Scientist: The target is a DUF86 domain-containing protein from Methanomicrobiaceae.

Target sequence: MLKSREIFLRHILDEMLFLHEYSSGITFDDLVGDEVLKRSFLRSIEVIGEAAKNIPLDYREKHPKLPWKDMAGMRNRLIHAYFSVDWEIVWNVVSDEIPSFIPIIRQLIDSCNNHNFTKPENNR

Starting minibinder: SANPPGKSFYRLFRSQLRQQLRKALEAARSDEEREEVLREFLEDFPESKEEVEELFREILAEMAQ

Structure prediction before any mutation:
């Protein structure tokens, strides 16, 4: 149970780190003009959603600083046709919100592992 | 940039939900099929029942114009 939850939290973190890395140093126009990047961002959001759905509801309710319901809702059923996607909203999620979620996810993963000692974290 | 945490994520979810629900409702050929679409979406998004029901009503009202 704890190990399973940690795995899904790590999947979320990995995708958020990807989104943060590949949105850094570019503009909204760069995103819109790059078909590979657009597909990659939607795939990452989908993976975040699938992983979030697997986090138990009682756990999610204890950690309300993340938008769990909305994350868990972003699954393949909703991401079939990316020509219909509102890319300005995607950009705001990736550029504004994802960076603020990363340290929260890191702390949650850290709490899954801390049965002994607290260690300094590398925030990248 | 100044948005509260998760607000854009909610907007993305709601936008995609609306688009997929509208697509399914436009493909439906009867009121019975439209009710089946509603039931399927409520089953698929059980944590978002109010959003699904609200969007269902809004889309049907728009389609009736």
């Amino acid at each position: 149970m704890l190990k399973s939850r940690e795995i899904f939290l790590r999947h979320i973190l990995d995708e958020m780190l990807f989104l943060h890395e590949y949105s850094s140093g570019i503009t909204f126009d760069d995103l819109v003009g790059d078909e590979v990047l657009k597909r990659s961002f939607l795939r990452s959001i989908e993976v975040i959603g699938e992983a979030a759905k697997n986090i138990p509801l009682d756990y999610r309710e204890k950690h309300p600083k993340l938008p769990w319901k909305d994350m868990a809702g972003m699954r393949n059923r909703l991401i079939h046709a990316y020509f219909s996607v509102d890319w300005e909203i995607v950009w705001n999620v990736v550029s504004d919100e994802i960076p603020s979620f990363i340290p929260i996810i890191r702390q949650l993963i850290d709490s899954c592992n801390n049965h002994n000692f607290t260690k300094p974290e590398n925030n990248r | 940039s100044a948005n509260p945490p998760g607000k854009s994520f909610y907007r993305l979810f709601r936008s995609q939900l609306r688009q997929q629900l509208r697509k399914a409702l436009e493909a439906a050929r009867s009121d019975e099929e439209r009710e089946e679409v509603l039931r399927e979406f409520l089953e698929d998004f059980p944590e978002s029942k109010e959003e699904v029901e609200e969007l269902f009503r809004e889309i049907l009202a728009e389609m009736a114009q």

All the structures and outcomes we discuss are computed predictions, not experimental measurements.

Following L12M and Q16E in the first round, how does the binder compare with our baseline, the starting design?

Colleague: It is predicted to bind worse. Met12 touches the same hydrophobic target residues as Leu12: Ile45, Met74, Ile89, Val90 and Val93. Glu16, however, loses Gln16's contact with target Val85 and its hydrogen bond to the Leu78 backbone, which binder Gln20 takes over. Glutamate cannot donate that bond as an amide can, a plausible cost. Neither substitution is kept.

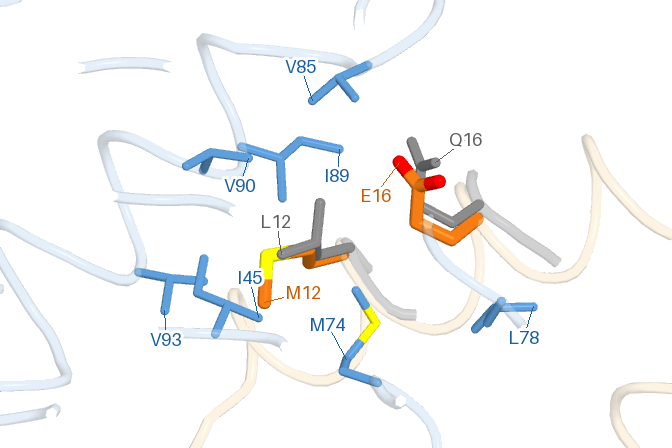
L12M and Q16E, with old side chains in gray, new ones in orange, and target residues including Met74, Leu78 and Ile89 in blue. Only one of the repeated predictions is pictured each time, with dashes for its possible hydrogen bonds; the text counts only contacts that most of the models share.

Scientist: True or false: a variant with G6L, F9M, Y10K and E51H binds about as well as the baseline?

Colleague: False; predicted binding is weaker, so the baseline stays. Leu6 rests against target Pro67, and Lys10 meets target Asp70 as Tyr10 does. But Met9 lacks Phe9's contact with target Met74, and His51 gives up Glu51's salt bridge to target Lys69. With four substitutions together, the cause is unresolved.

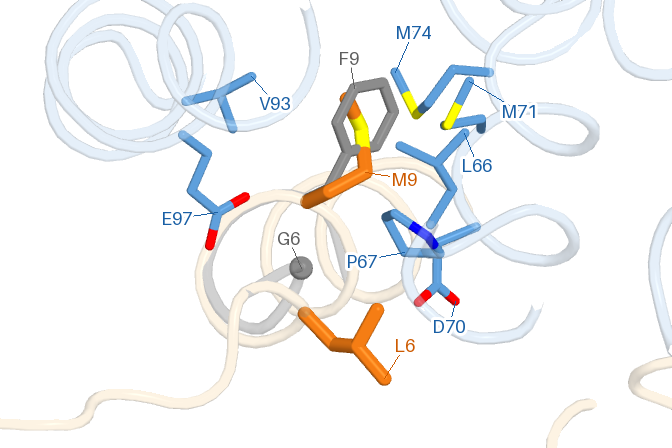
F9M and G6L near target Pro67, Asp70, Met71 and Met74.

Scientist: Do K7P and S15H weaken or strengthen the binder's grip?

Colleague: They strengthen it in the prediction, and both enter the baseline. Where Ser15 only grazes the target, His15 lies against its Asp86 and hydrogen-bonds to its Ser84 backbone. Pro7, having no backbone NH, loses Lys7's bond to target Glu97, but binder Ser8 adds a bond to that glutamate. Histidine's reach may help, as may proline's rigidity near the start of the first helix.

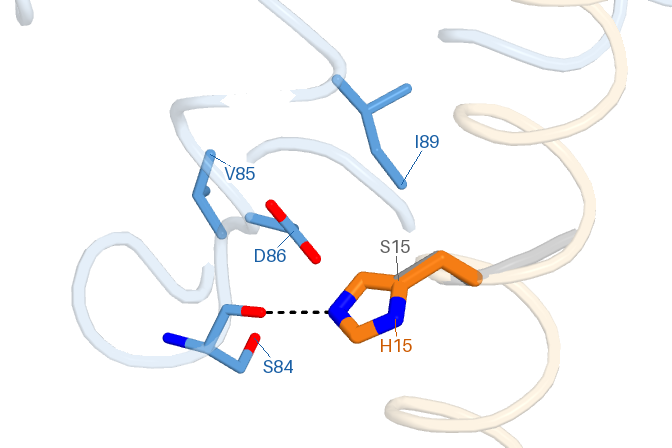
S15H beside target Ser84, Val85, Asp86 and Ile89.

Scientist: Do Q16K and D44Y push affinity up or down?

Colleague: Far down, by prediction, so both are dropped. The variant cannot be placed reliably, leaving its contacts unknown. In the baseline, Gln16 sits against target Met74, Leu78 and Val85, while binder Asp44 bonds to the target's Arg75 backbone and pairs with Arg77. Putting a charge in hydrophobic surroundings while removing a salt bridge could explain the fall.

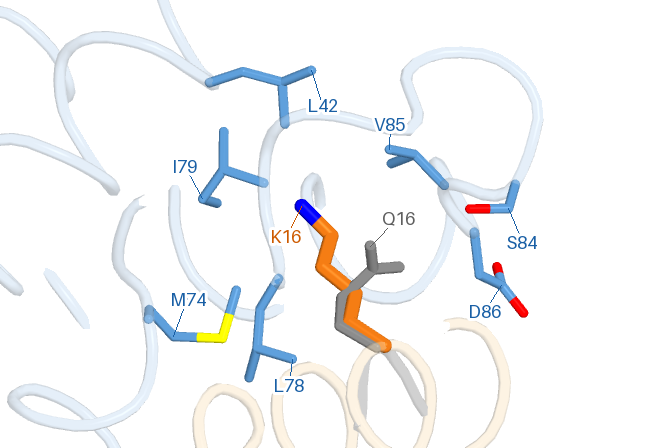
Q16K laid onto the earlier pose, near target Met74, Leu78 and Val85.

Scientist: After L12F and Q19L, how does binding compare with the baseline?

Colleague: It is computed to be worse, and neither is retained. Leu19 touches target Ser84 just as Gln19 does. Phe12 stays in Leu12's hydrophobic patch but trades target Val93 for Val85. A rigid ring may fit there less well than leucine, though the contacts give no clear explanation.

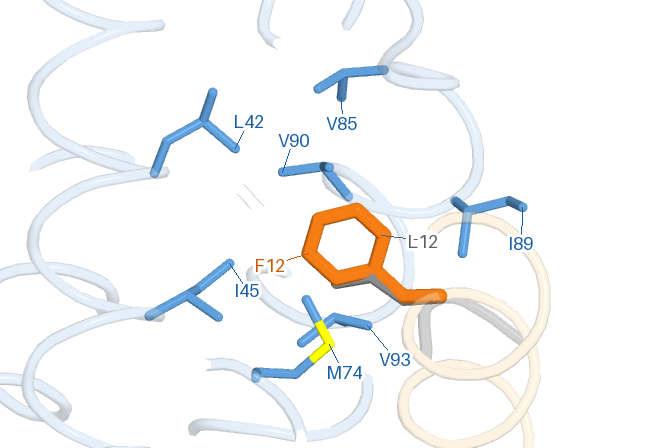
L12F among target Ile45, Met74, Val85, Ile89 and Val93.

Scientist: Suppose I claim that Y10F with E47D leaves binding about equal. True or false?

Colleague: False; the variant is expected to bind worse and is set aside. Phe10 preserves Tyr10's contact with target Asp70. In the binder's loop, Asp47 still touches target Lys69 but loses Glu47's salt bridge to target Arg60. The charge is unchanged, so the shorter side chain probably cannot span the gap.

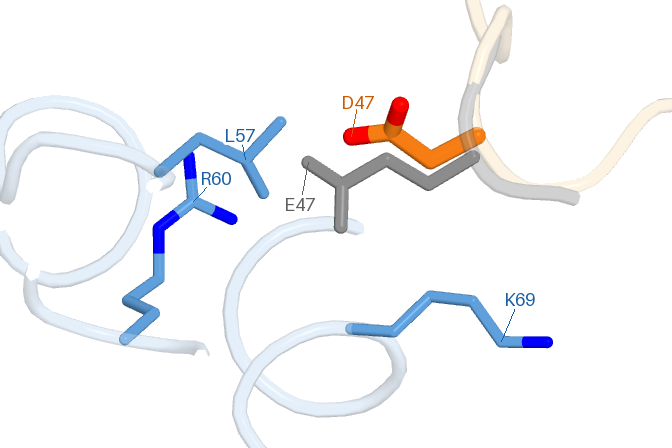
E47D with target Leu57, Arg60 and Lys69.

Scientist: Is the grip weaker or stronger with F13K and Q20Y?

Colleague: Much weaker, as modelled, so the baseline stands. No dependable bound arrangement emerges. The baseline's Phe13 covers target Asp70, Gly73, Met74 and Leu78, and its Gln20 meets target Arg77, Leu78 and Ala81. Lysine is probably a poor replacement for a ring on that largely nonpolar surface, and tyrosine might crowd its neighbours.

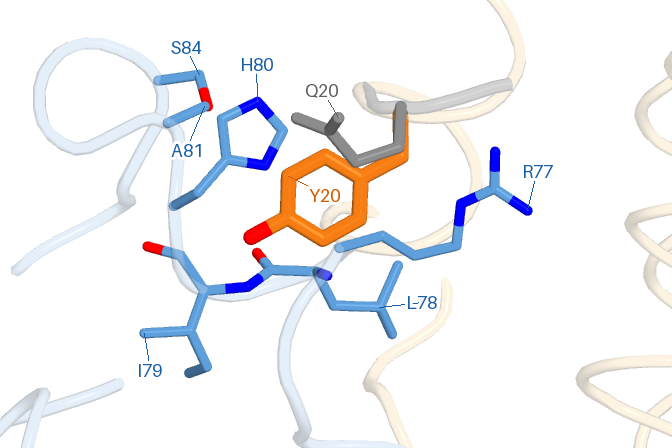
Q20Y superimposed on the earlier pose, near target Arg77, Leu78 and Ala81.

Scientist: Which way does affinity move with P5V and R11Y?

Colleague: Predicted affinity goes down, and we keep neither. Tyr11 touches target Ile89 as Arg11 does, but Val5 loses Pro5's hold on target Lys65 and Leu66. Binder Ser8 also loses its side-chain bond to target Glu97. Proline's constrained backbone may keep the binder's opening loop against the target.

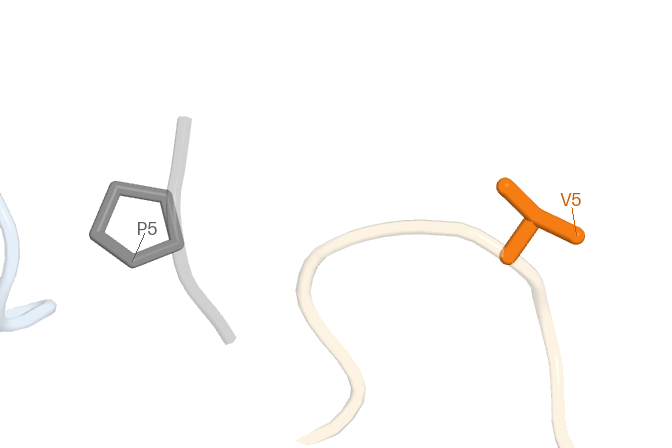
P5V, with the old binder laid onto the new pose and no target residue close enough to draw.

Scientist: How does a round with H15N and E47D compare with the baseline?

Colleague: Modelled binding is worse, so His15 and Glu47 stay. Asn15 only brushes target Ser84 and Asp86, without histidine's hydrogen bond, and binder Asp47 again misses target Arg60. Both replacements are smaller, suggesting that reach matters, although their effects cannot be separated.

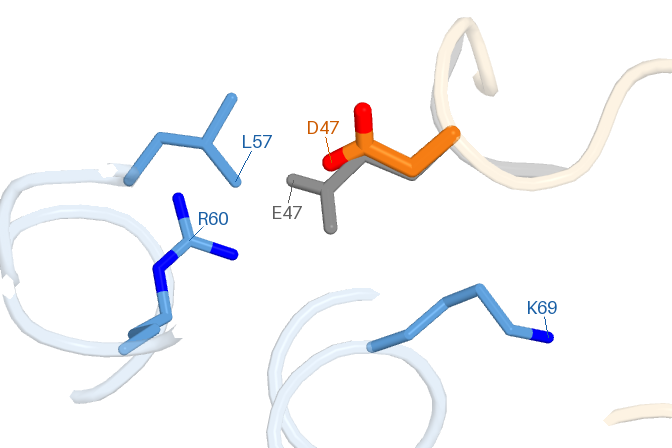
E47D beside target Arg60, Lys69 and Leu57.

Scientist: True or false: the variant carrying F9M, D44Y, E47R and E51D binds about like the baseline?

Colleague: False; it is predicted to bind far worse, and nothing carries over. Its placement is too uncertain to read contacts from. The baseline's Asp44, Glu47 and Glu51 pair with target Arg77, Arg60 and Lys69, respectively. Removing the first charge, reversing the second and shortening the third side chain probably spoils the match to this positive surface. Met9's share is unknown.

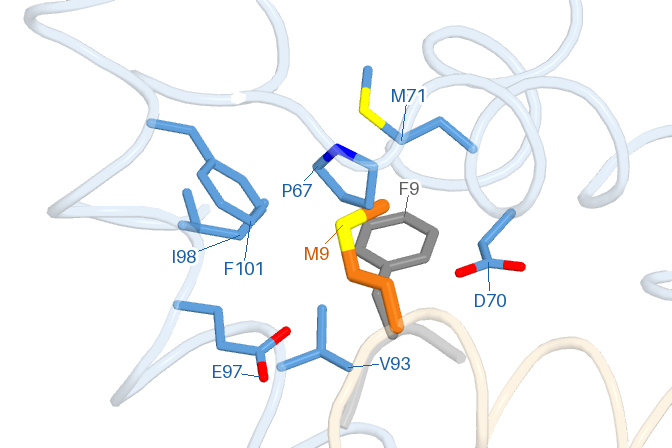
F9M laid onto the earlier pose, near target Pro67, Met71, Val93 and Phe101.

Scientist: Do G6H and S8W loosen or tighten the grip?

Colleague: They loosen it in the prediction, and both are discarded. Unlike Gly6, His6 bonds to the target's Lys65 backbone and settles against Pro67 and Phe101. Binder Trp8 reaches target Ile89 but sacrifices serine's side-chain bond to Glu97. Meanwhile, binder Pro5 leaves target Lys65 and Leu66, so the added bulk may displace contacts worth more than those it creates.

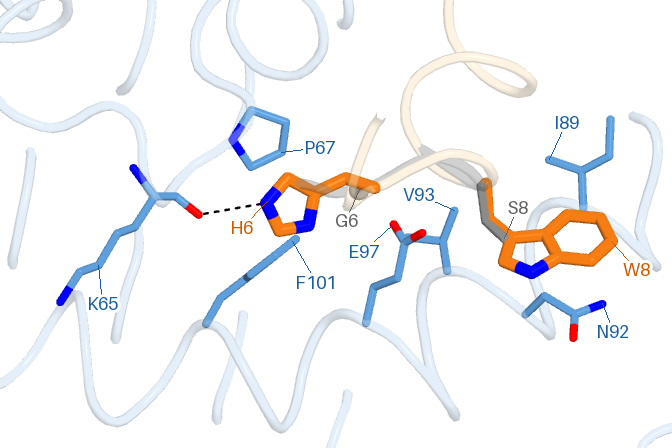
S8W and G6H near target Lys65, Pro67, Ile89, Glu97 and Phe101.

Scientist: Does affinity rise or fall with P5G and D44L?

Colleague: Computed affinity falls sharply, leaving the baseline unchanged. Gly5 loses proline's contacts with target Lys65 and Leu66. Binder Leu44 merely skims target Arg77, lacking aspartate's salt bridge and its bond to the Arg75 backbone. Releasing two separate attachment points at once could account for the large drop.

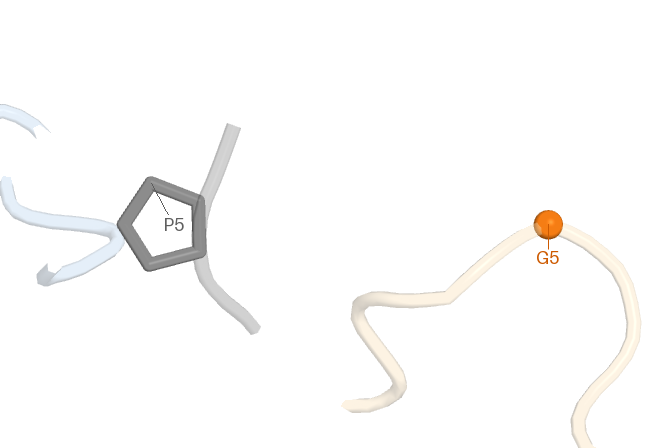
P5G, with the old binder superimposed on the new pose and no target residue within drawing range.

Scientist: Following S8G, F9M, Q20E and A24E, how does the binder compare?

Colleague: It is expected to bind better, and all four join the baseline. Ala24 has no lasting contact, whereas Glu24 forms a salt bridge with target Arg77. The other three shed contacts with the target: position 8 keeps only its backbone bond to Glu97, position 9 leaves Val93, and position 20 retains just Leu78. The new charge pair is a plausible source of the gain, but it is not isolated. F9M also appears in two losing rounds, so its own value is unclear.

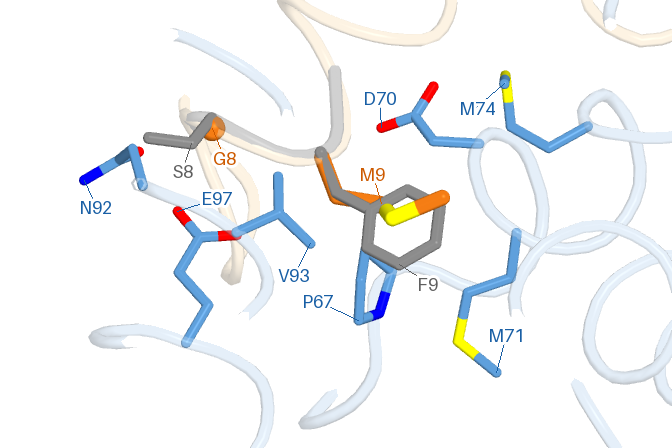
F9M and S8G beside target Pro67, Met71, Met74, Val93 and Glu97.

Scientist: Say I claim that E24D with S48D makes little difference to binding. True or false?

Colleague: False; modelled binding is worse, so neither stays. Asp24 still pairs with target Arg77, and binder Asp48 gains a salt bridge to target Lys69, which serine hardly reaches. Binder Phe45 does lose target Gly73, but the contacts do not readily explain the decline. An extra salt bridge is no guarantee of improvement.

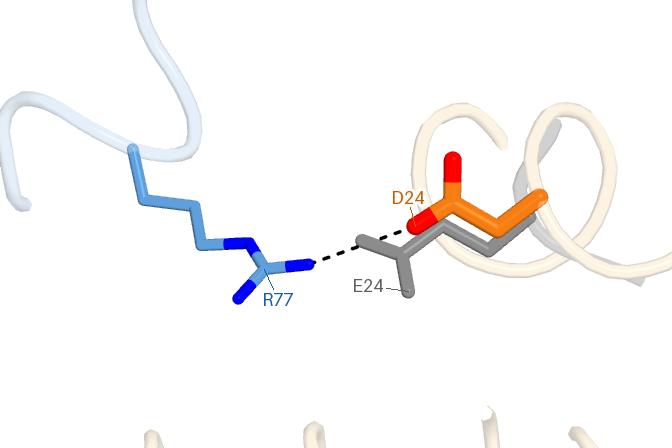
E24D next to target Arg77.

Scientist: Do P4G and M9Y weaken or strengthen the hold on the target?

Colleague: They are predicted to strengthen it, and this variant becomes the baseline. Neither proline nor glycine at position 4 makes sustained contact. Tyr9 gives up methionine's contact with target Met74 but adds Val93 and Phe101, keeping the backbone bond to Glu97. The ring may fill this mostly hydrophobic site better, though a more flexible loop could also contribute.

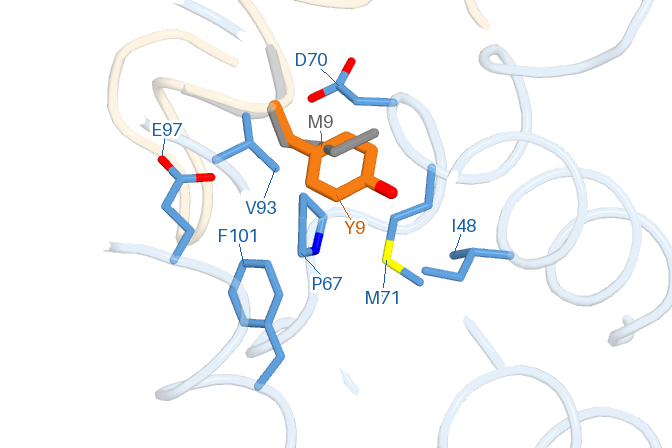
M9Y among target Pro67, Met71, Val93 and Phe101.

Scientist: Do R11D, F13L, Q19K and E51Q send affinity up or down?

Colleague: Steeply down, in the prediction, and none is adopted. Lys19 still meets target Ser84, but Asp11 nearly loses target Ile89, Leu13 no longer reaches target Leu78, and Gln51 forfeits the salt bridge to target Lys69. Binder Pro5 also comes away. Less nonpolar coverage and a missing charge pair probably add up.

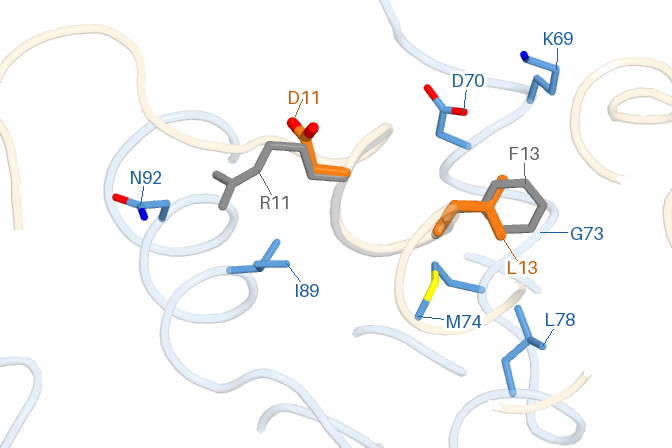
F13L and R11D near target Gly73, Met74, Leu78 and Ile89.

Scientist: With S1H, P5I, G6F and R11V, how does binding compare with the baseline?

Colleague: It is computed to be much worse, so the baseline holds. Val11 keeps the contact with target Ile89, but none of the new loop residues engages the target steadily. Ser1's backbone bond to target Asp70 disappears, as does Pro5's fit against target Lys65, Leu66 and Pro67. The loop's shape may matter more than added hydrophobic bulk.

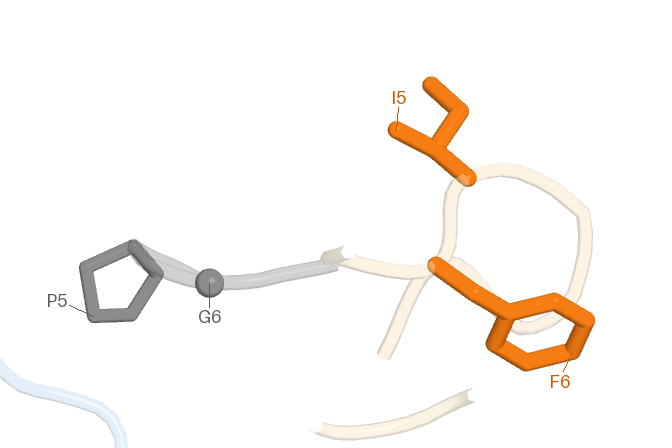
P5I and G6F, with the old binder laid onto the new pose and no target residue near enough to show.

Scientist: True or false: Y9F, K23T, E40W and F45Y together leave binding about equal?

Colleague: False; predicted binding is far weaker, and all are dropped. Phe9 keeps tyrosine's contacts and adds target Met74 and Ile98, while binder positions 23 and 40 lose only glancing ones. But Tyr45 leaves target Arg77 and Leu78 and scarcely meets Gly73 and Arg75, all of which Phe45 covers. Binder Phe13 loses its contact with target Leu78, and binder Gln16 its hydrogen bond there. The added hydroxyl at 45 may unsettle this cluster, though no round isolates it.

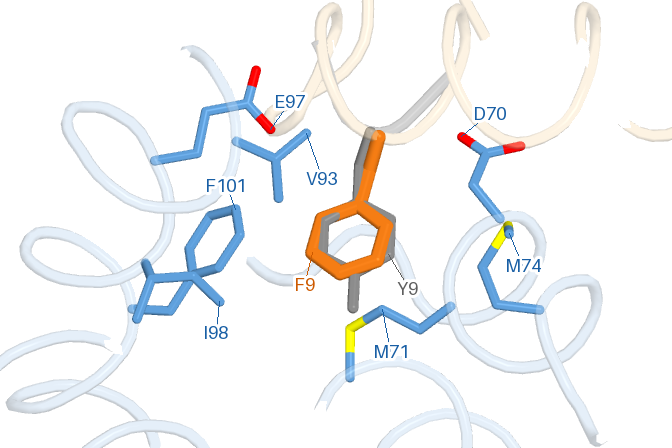
Y9F among target Met71, Met74, Val93, Ile98 and Phe101.

Scientist: Which design is best overall?

Colleague: The one carrying P4G, K7P, S8G, F9Y, S15H, Q20E and A24E. It is predicted to bind far better than the start, with a confidently modelled interface.

Final sequence: SANGPGPGYYRLFRHQLRQELRKELEAARSDEEREEVLREFLEDFPESKEEVEELFREILAEMAQ

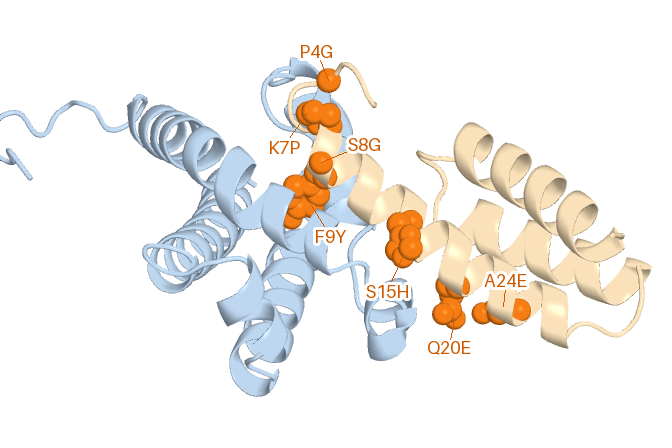
The whole final complex, with the target pale blue, the binder pale orange, and side chains that differ from the start as orange spheres.

Scientist: So what does this target want from a binder?

Colleague: The predictions favor a first helix that covers the target's hydrophobic surface around Met74, Leu78, Ile89 and Val93. On the binder, that means tyrosine at 9, leucine at 12 and phenylalanine at 13, supported by Phe45 from a loop. Beside them, binder His15 and Gln16 hydrogen-bond to the target backbone. Near the helix's start, they favor Pro5 lying against the target, and a small residue at 8 whose backbone bonds to target Glu97.

They also favor acids facing the target's positive charges: binder Glu24 and Asp44 for target Arg77, binder Glu47 for target Arg60, and binder Glu51 for target Lys69. Because substitutions always come in groups, each preference is an inference. With that caution, the predictions argue against removing or shortening those acids, placing charges at 13 or 16, enlarging 12 or 45, and replacing Pro5 or crowding it with bulky neighbours.